Nanobody replacements against small ribosomal subunit protein uS19c

The target is small ribosomal subunit protein uS19c: MTRSLKKNPFVANHLLRKIEKLNKKAEKEIIVTWSRASTIIPTMIGHTIAIHNGREHLPIYITDRMVGHKLGEFAPTLNFRGHAKNDNKSRR

The starting binder is a nanobody, numbered sequentially rather than by an antibody scheme: QGQLVESGGGLVQPGGSLRLSCADAGDLSDEVVLAWYRQAPGKERELVARITSLGYTDYADFVKGRFTISRDNAKSTLYLQMNSLKPEDTAMYYCARRDPGRGGLAYWGQGTRVTVSA

Every structure and every effect on binding described here comes from computation, not from an experiment.

1. Q: Binder Val33, in CDR1, rests against target Ile45 and Gly46. Would Val33Arg be predicted to engage the target better than the starting design? A: No, it fares far worse, and valine stays. The candidate has no reliably modelled position on the target. A long, charged side chain probably cannot fit where a small hydrophobic one sits.

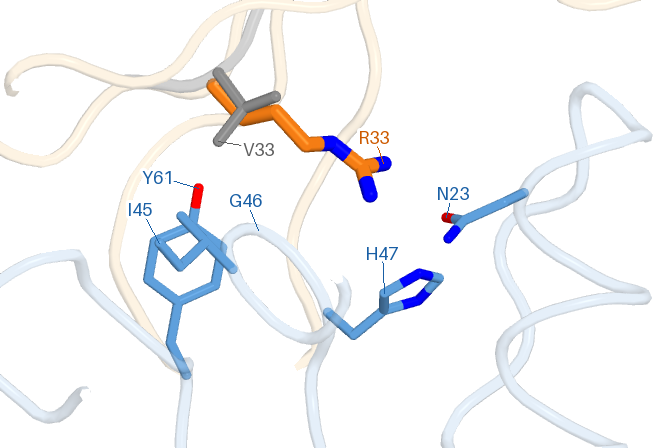
Val33Arg, with the old side chain in gray, the new one in orange, and target Asn23, Ile45, Gly46, His47 and Tyr61 in blue. Throughout, dashed lines are the polar contacts of just the one model drawn; the text counts only contacts that most of the models share.

2. Q: Binder Asp99, in CDR3, only grazes target Tyr61. Does Asp99Phe sacrifice predicted binding strength? A: Yes, so aspartate is kept. The binder's placement becomes uncertain. So slight an original contact does not explain the loss, though aspartate may help to shape the loop.

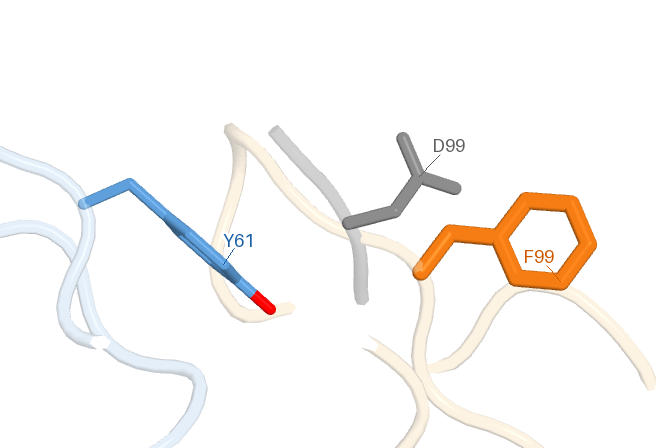
Asp99Phe is shown with target Tyr61.

3. Q: Does Val33Leu, at the binder position touching target Ile45 and Gly46, impair modelled binding? A: Yes, and valine again remains. No dependable arrangement of the complex emerges. Leucine is hydrophobic like valine, so its result, together with that of arginine, suggests that this spot has little room for a larger side chain.

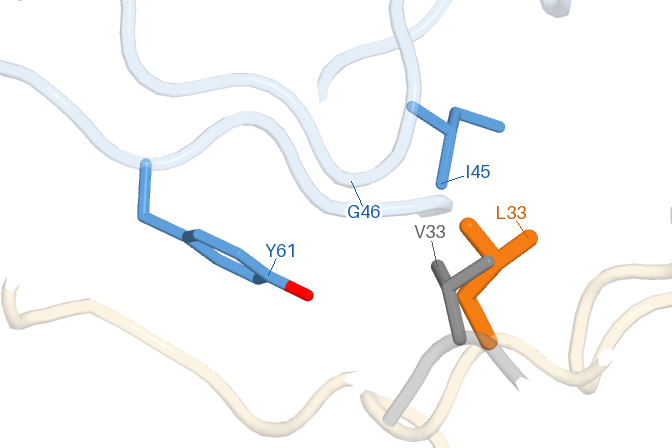
Val33Leu is shown with target Ile45, Gly46 and Tyr61.

4. Q: Binder Pro100, in CDR3, lies against target Tyr61. Is Pro100Lys a favourable change for predicted binding? A: Yes, and this candidate becomes the best design so far. Lysine contacts the same tyrosine. Its carbon chain may lie along the ring while its charged tip stays in water, and removing proline may also relax the loop.

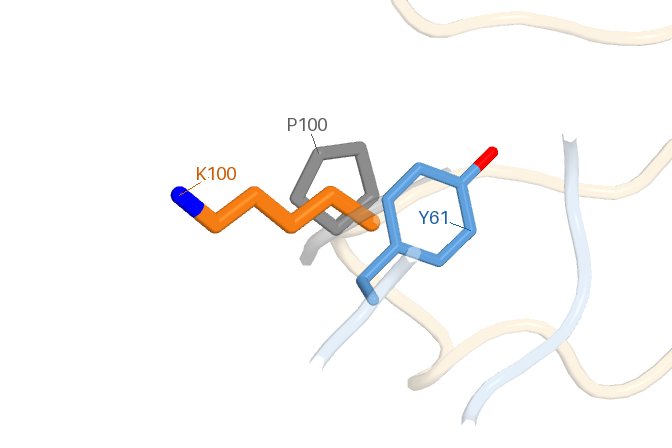
Pro100Lys appears beside target Tyr61.

5. Q: Binder Glu31, in CDR1, touches target Thr63 and hydrogen-bonds through its backbone to target Tyr61. With Glu31Ile, would the binder be expected to hold on more firmly? A: No, less firmly, so glutamate stays. Isoleucine makes no lasting target contact, and binder Trp108 loses touch with target Lys28. A branched hydrophobic residue may shift the loop enough to break the backbone bond.

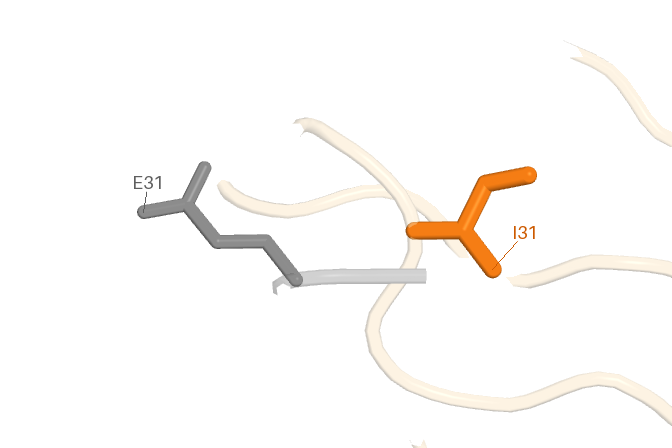
Glu31Ile is shown with the old binder laid onto the new pose and no target residue near enough to draw.

6. Q: Glu31Val puts a smaller branched residue at the same binder position, next to target Tyr61 and Thr63. Would it be preferred over the best design so far? A: No, the design with glutamate is predicted to bind better and is retained. Valine finds no stable partner. Binder Val32 now meets target Tyr61, but binder Lys100, Gly103 and Leu105 lose their respective contacts with target Tyr61, Thr48 and Lys28. Both replacements of Glu31 branch close to the backbone, which may be awkward for this loop.

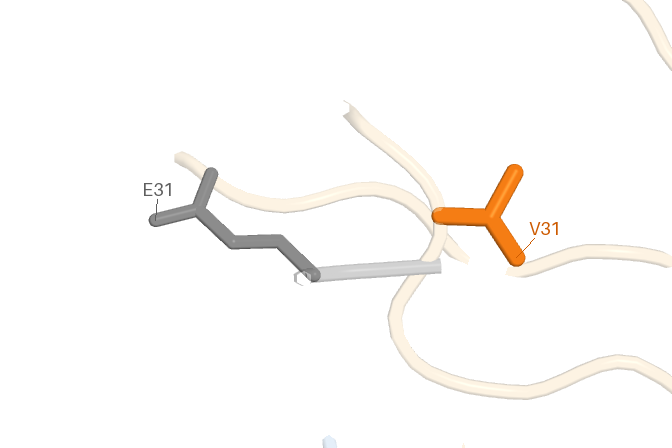
Glu31Val is shown with the old binder superimposed on the new pose and no target residue within drawing range.

7. Q: Binder Tyr107, in CDR3, has no consistent contact with the target. Does Tyr107Glu sacrifice computed binding strength? A: Yes, and tyrosine is kept. Glutamate also lacks a steady partner. Binder Ser53 gains a backbone hydrogen bond to target Asp64, but the salt bridge from binder Glu44 to target Lys25 disappears, as do backbone bonds from binder Gly103 and Ala106 to target Thr48 and Lys28. Tyrosine may support the interface indirectly by positioning CDR3.

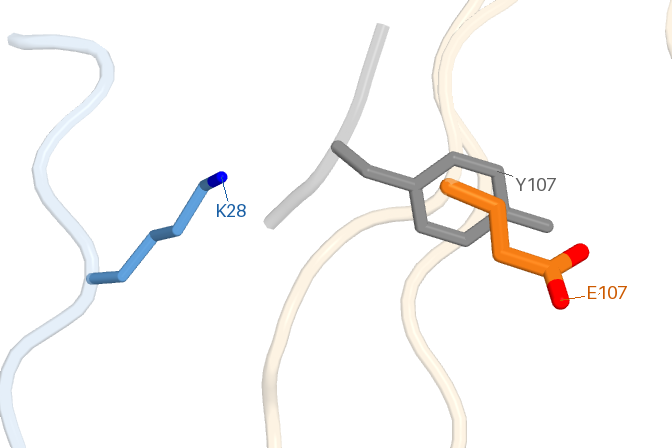
Tyr107Glu is drawn with target Lys28.

8. Q: Binder Leu54, in CDR2, touches target Asp64 and bonds to it through its backbone, while binder Leu105, in CDR3, leans on target Lys28. Does Leu54Gly + Leu105Ile impair predicted binding? A: No, it improves it, and both replacements are carried forward. Gly54 keeps the hydrogen bond without the packing, and Ile105 still meets Lys28, although binder Ala106 and Trp108 lose their contacts with that lysine. Removing a greasy side chain beside an aspartate may help, but neither replacement can be credited alone.

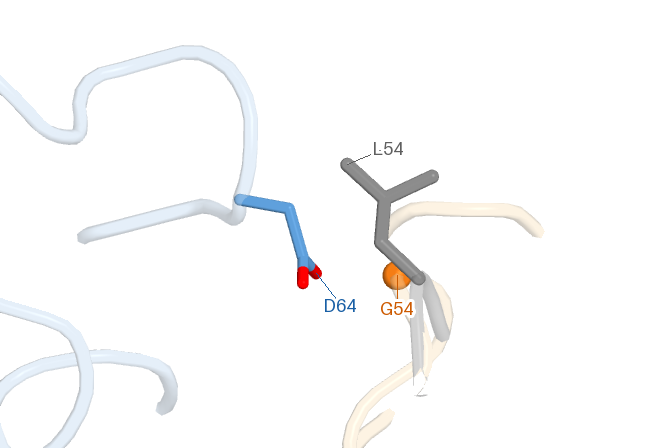
Leu54Gly appears beside target Asp64.

9. Q: Binder Gly103, in CDR3, makes a backbone hydrogen bond to target Thr48. Is Gly103Leu expected to be favourable for binding? A: Yes, and it joins the best design so far. Leucine settles against target Ile30, though the bond to Thr48 is not seen in this model. The gain probably comes from covering a hydrophobic surface that glycine cannot reach.

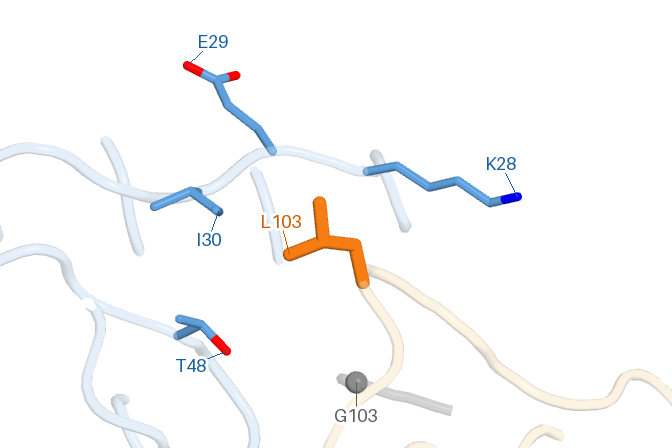
Gly103Leu is shown with target Lys28, Glu29, Ile30 and Thr48, with the old binder laid onto the new pose.

10. Q: Binder Lys100 lies against target Tyr61. With Lys100Met, would the modelled binder grip more firmly? A: No, far less firmly, so lysine stays. Methionine contacts target Gly46 and Thr63 instead of Tyr61. Binder Tyr56 also gains contact with target Asp64, and binder Arg102 gains a backbone bond to target Lys28. The hydrophobic side chain may draw the loop into a poorer arrangement despite these additions.

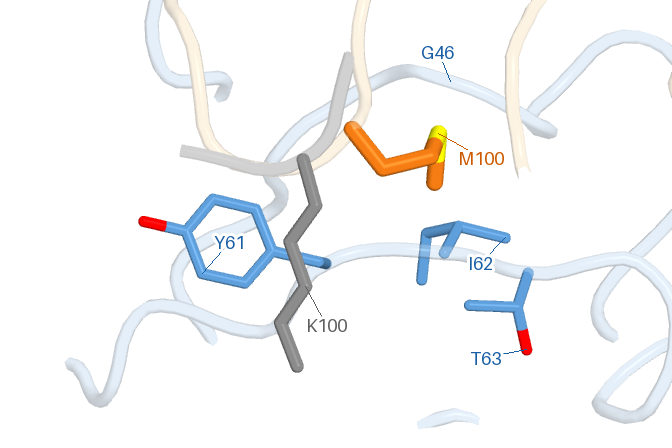
Lys100Met is drawn with target Gly46, Tyr61, Ile62 and Thr63.

11. Q: Binder Arg50, in CDR2, touches target Asn23 and hydrogen-bonds to the backbone of target Pro42, Thr43 and Ile45, while binder Leu103 covers target Ile30. Would Arg50Lys + Leu103Thr be preferred over the best design so far? A: No, its predicted binding is far worse, and neither replacement is kept. The binder cannot be placed with confidence. Lysine probably cannot reproduce arginine's spread of hydrogen bonds, and threonine offers less hydrophobic surface, but their effects cannot be separated.

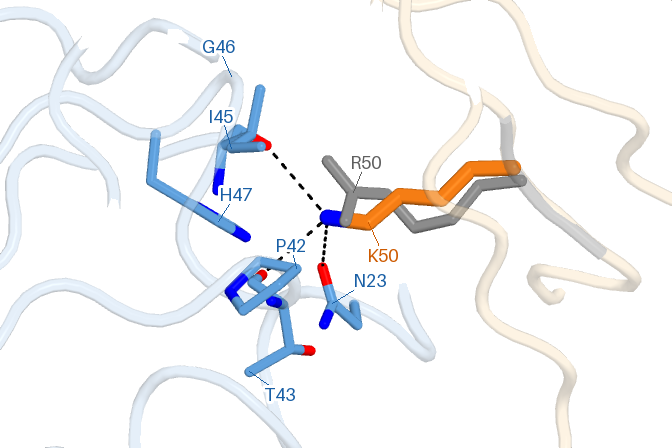
Arg50Lys is shown with target Asn23, Pro42, Thr43, Ile45, Gly46 and His47.

12. Q: Binder Ala106, in CDR3, currently has no persistent target contact. Does Ala106Pro sacrifice predicted binding strength? A: No, it adds to it, and proline is carried forward. Pro106 fits against target Ala26, Glu27 and Lys28. Binder Ile105 also reaches target Glu29, and binder Trp108 regains target Lys28. The ring probably supplies packing surface while steadying the loop along this stretch.

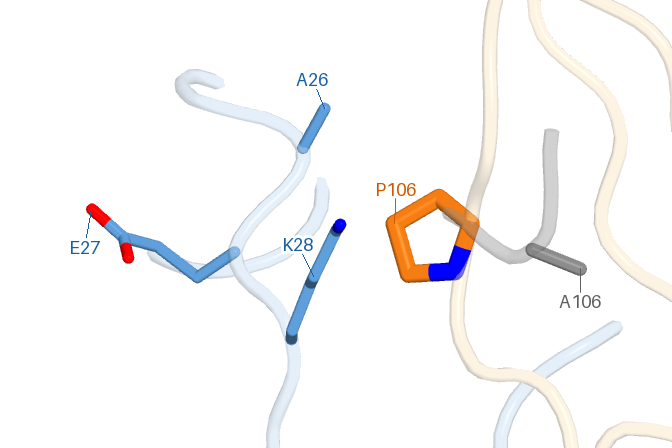
Ala106Pro is shown with target Ala26, Glu27 and Lys28, with the old binder superimposed on the new pose.

13. Q: Binder Lys100 contacts target Tyr61, and binder Leu103 now both covers target Ile30 and bonds through its backbone to target Thr48. Does Lys100Glu + Leu103Gly impair computed binding? A: Yes, and the pair is set aside. Glu100 still meets Tyr61, and Gly103 keeps the Thr48 bond but gives up Ile30. Binder Tyr37, Ile105 and Trp108 lose packing against target Asn23, Glu29 and Lys28, respectively. The missing leucine is a plausible cause, though this candidate alone cannot exclude the charge reversal.

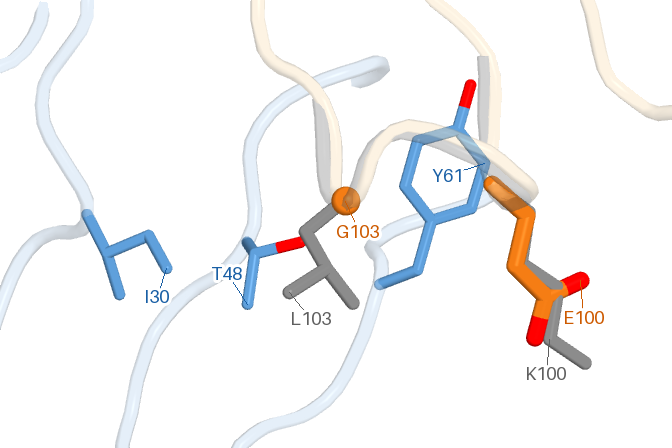
Lys100Glu + Leu103Gly is drawn with target Ile30, Thr48 and Tyr61.

14. Q: Binder Tyr56, in CDR2, sits against target Pro42, Ile45 and Val67. Is Tyr56Phe favourable for predicted binding? A: It is about neutral, and tyrosine stays. Phenylalanine keeps the contacts with Pro42 and Ile45 but not Val67. The aromatic ring seems to do most of the work on this hydrophobic patch, with little help from the hydroxyl.

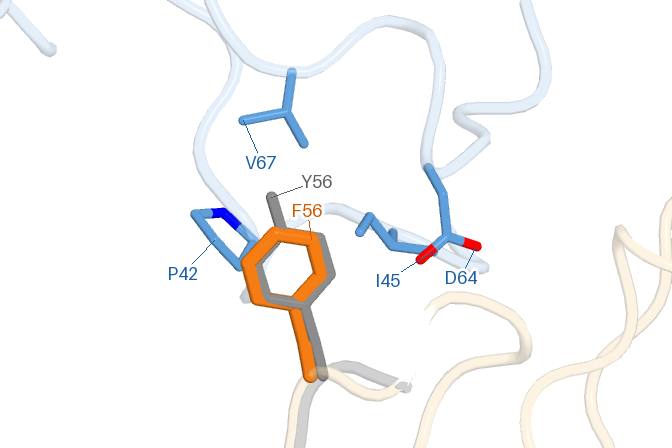
Tyr56Phe appears with target Pro42, Ile45, Asp64 and Val67.

15. Q: Binder Gly55, in CDR2, just brushes target Asp64. With Gly55Ile, would the binder be expected to hold on more firmly? A: No, about as firmly as before, so glycine remains. Isoleucine makes the same marginal contact, suggesting that its added bulk lies mostly outside the interface.

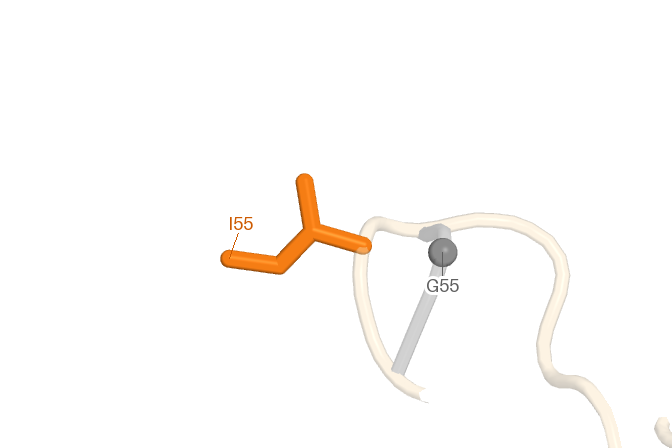
Gly55Ile is shown with no target residue close enough to draw.

16. Q: Lys100Glu alone reverses the charge of the binder residue resting on target Tyr61. Would it be preferred over the best design so far? A: No, the two are predicted to bind about equally, and lysine stays. Glutamate preserves the Tyr61 contact. Given the earlier results with proline and methionine, a long side chain with a charged tip seems to matter more than the sign of its charge. This also points to Leu103Gly as the source of the loss in candidate 13.

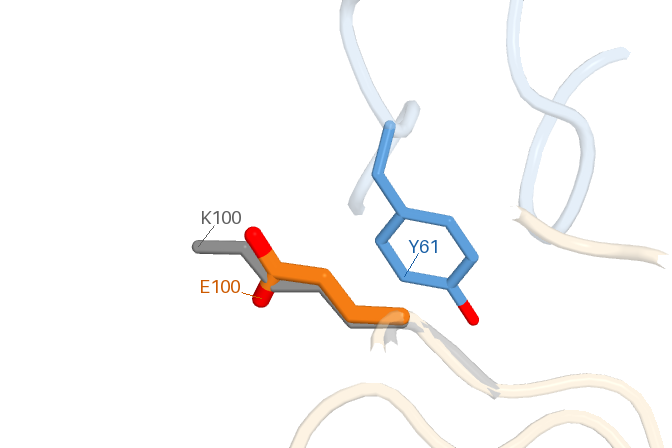
Lys100Glu appears beside target Tyr61.

The best design overall carries Leu54Gly + Pro100Lys + Gly103Leu + Leu105Ile + Ala106Pro. It is predicted to bind far better than the starting design, and its interface is modelled with confidence.

Its sequence is: QGQLVESGGGLVQPGGSLRLSCADAGDLSDEVVLAWYRQAPGKERELVARITSGGYTDYADFVKGRFTISRDNAKSTLYLQMNSLKPEDTAMYYCARRDKGRLGIPYWGQGTRVTVSA

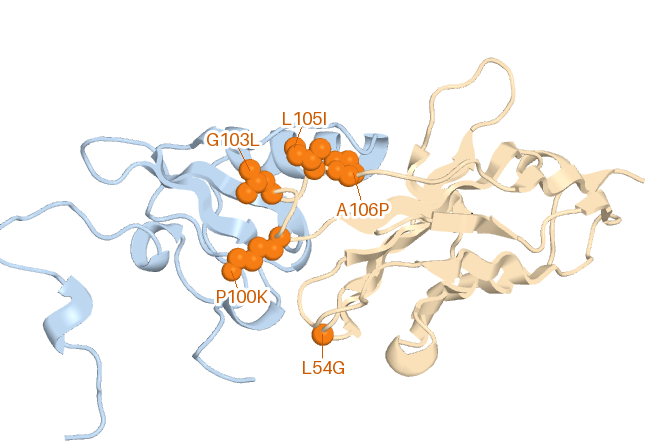
The whole final complex is shown with the target in pale blue, the binder in pale orange, and side chains that differ from the start as orange spheres.

Against this target, the predictions favour a binder whose CDR3 offers a hydrophobic side chain at 103 for target Ile30, and proline at 106 for target Ala26 to Lys28, flanked by binder Ile105 and Trp108. At binder position 100, they favour lysine or glutamate against target Tyr61.

Around target Ile45, the favoured binder has a compact valine at 33, an aromatic ring at 56, and Arg50 bonding to the target backbone. Binder Thr52, Ser53 and the backbone of Gly54 hydrogen-bond to target Asp64, while binder Glu31 meets target Tyr61 and Thr63. The binder's framework residues Tyr37, Glu44 and Leu47 engage target Asn23 to Ala26, though no candidate tests alternatives there.

The predictions argue against larger residues at binder position 33, branched hydrophobic residues at 31, methionine at 100, glycine at 103, and the pairing of Arg50Lys + Leu103Thr. They also favour keeping binder Asp99 and Tyr107, which appear to matter despite making little or no direct contact.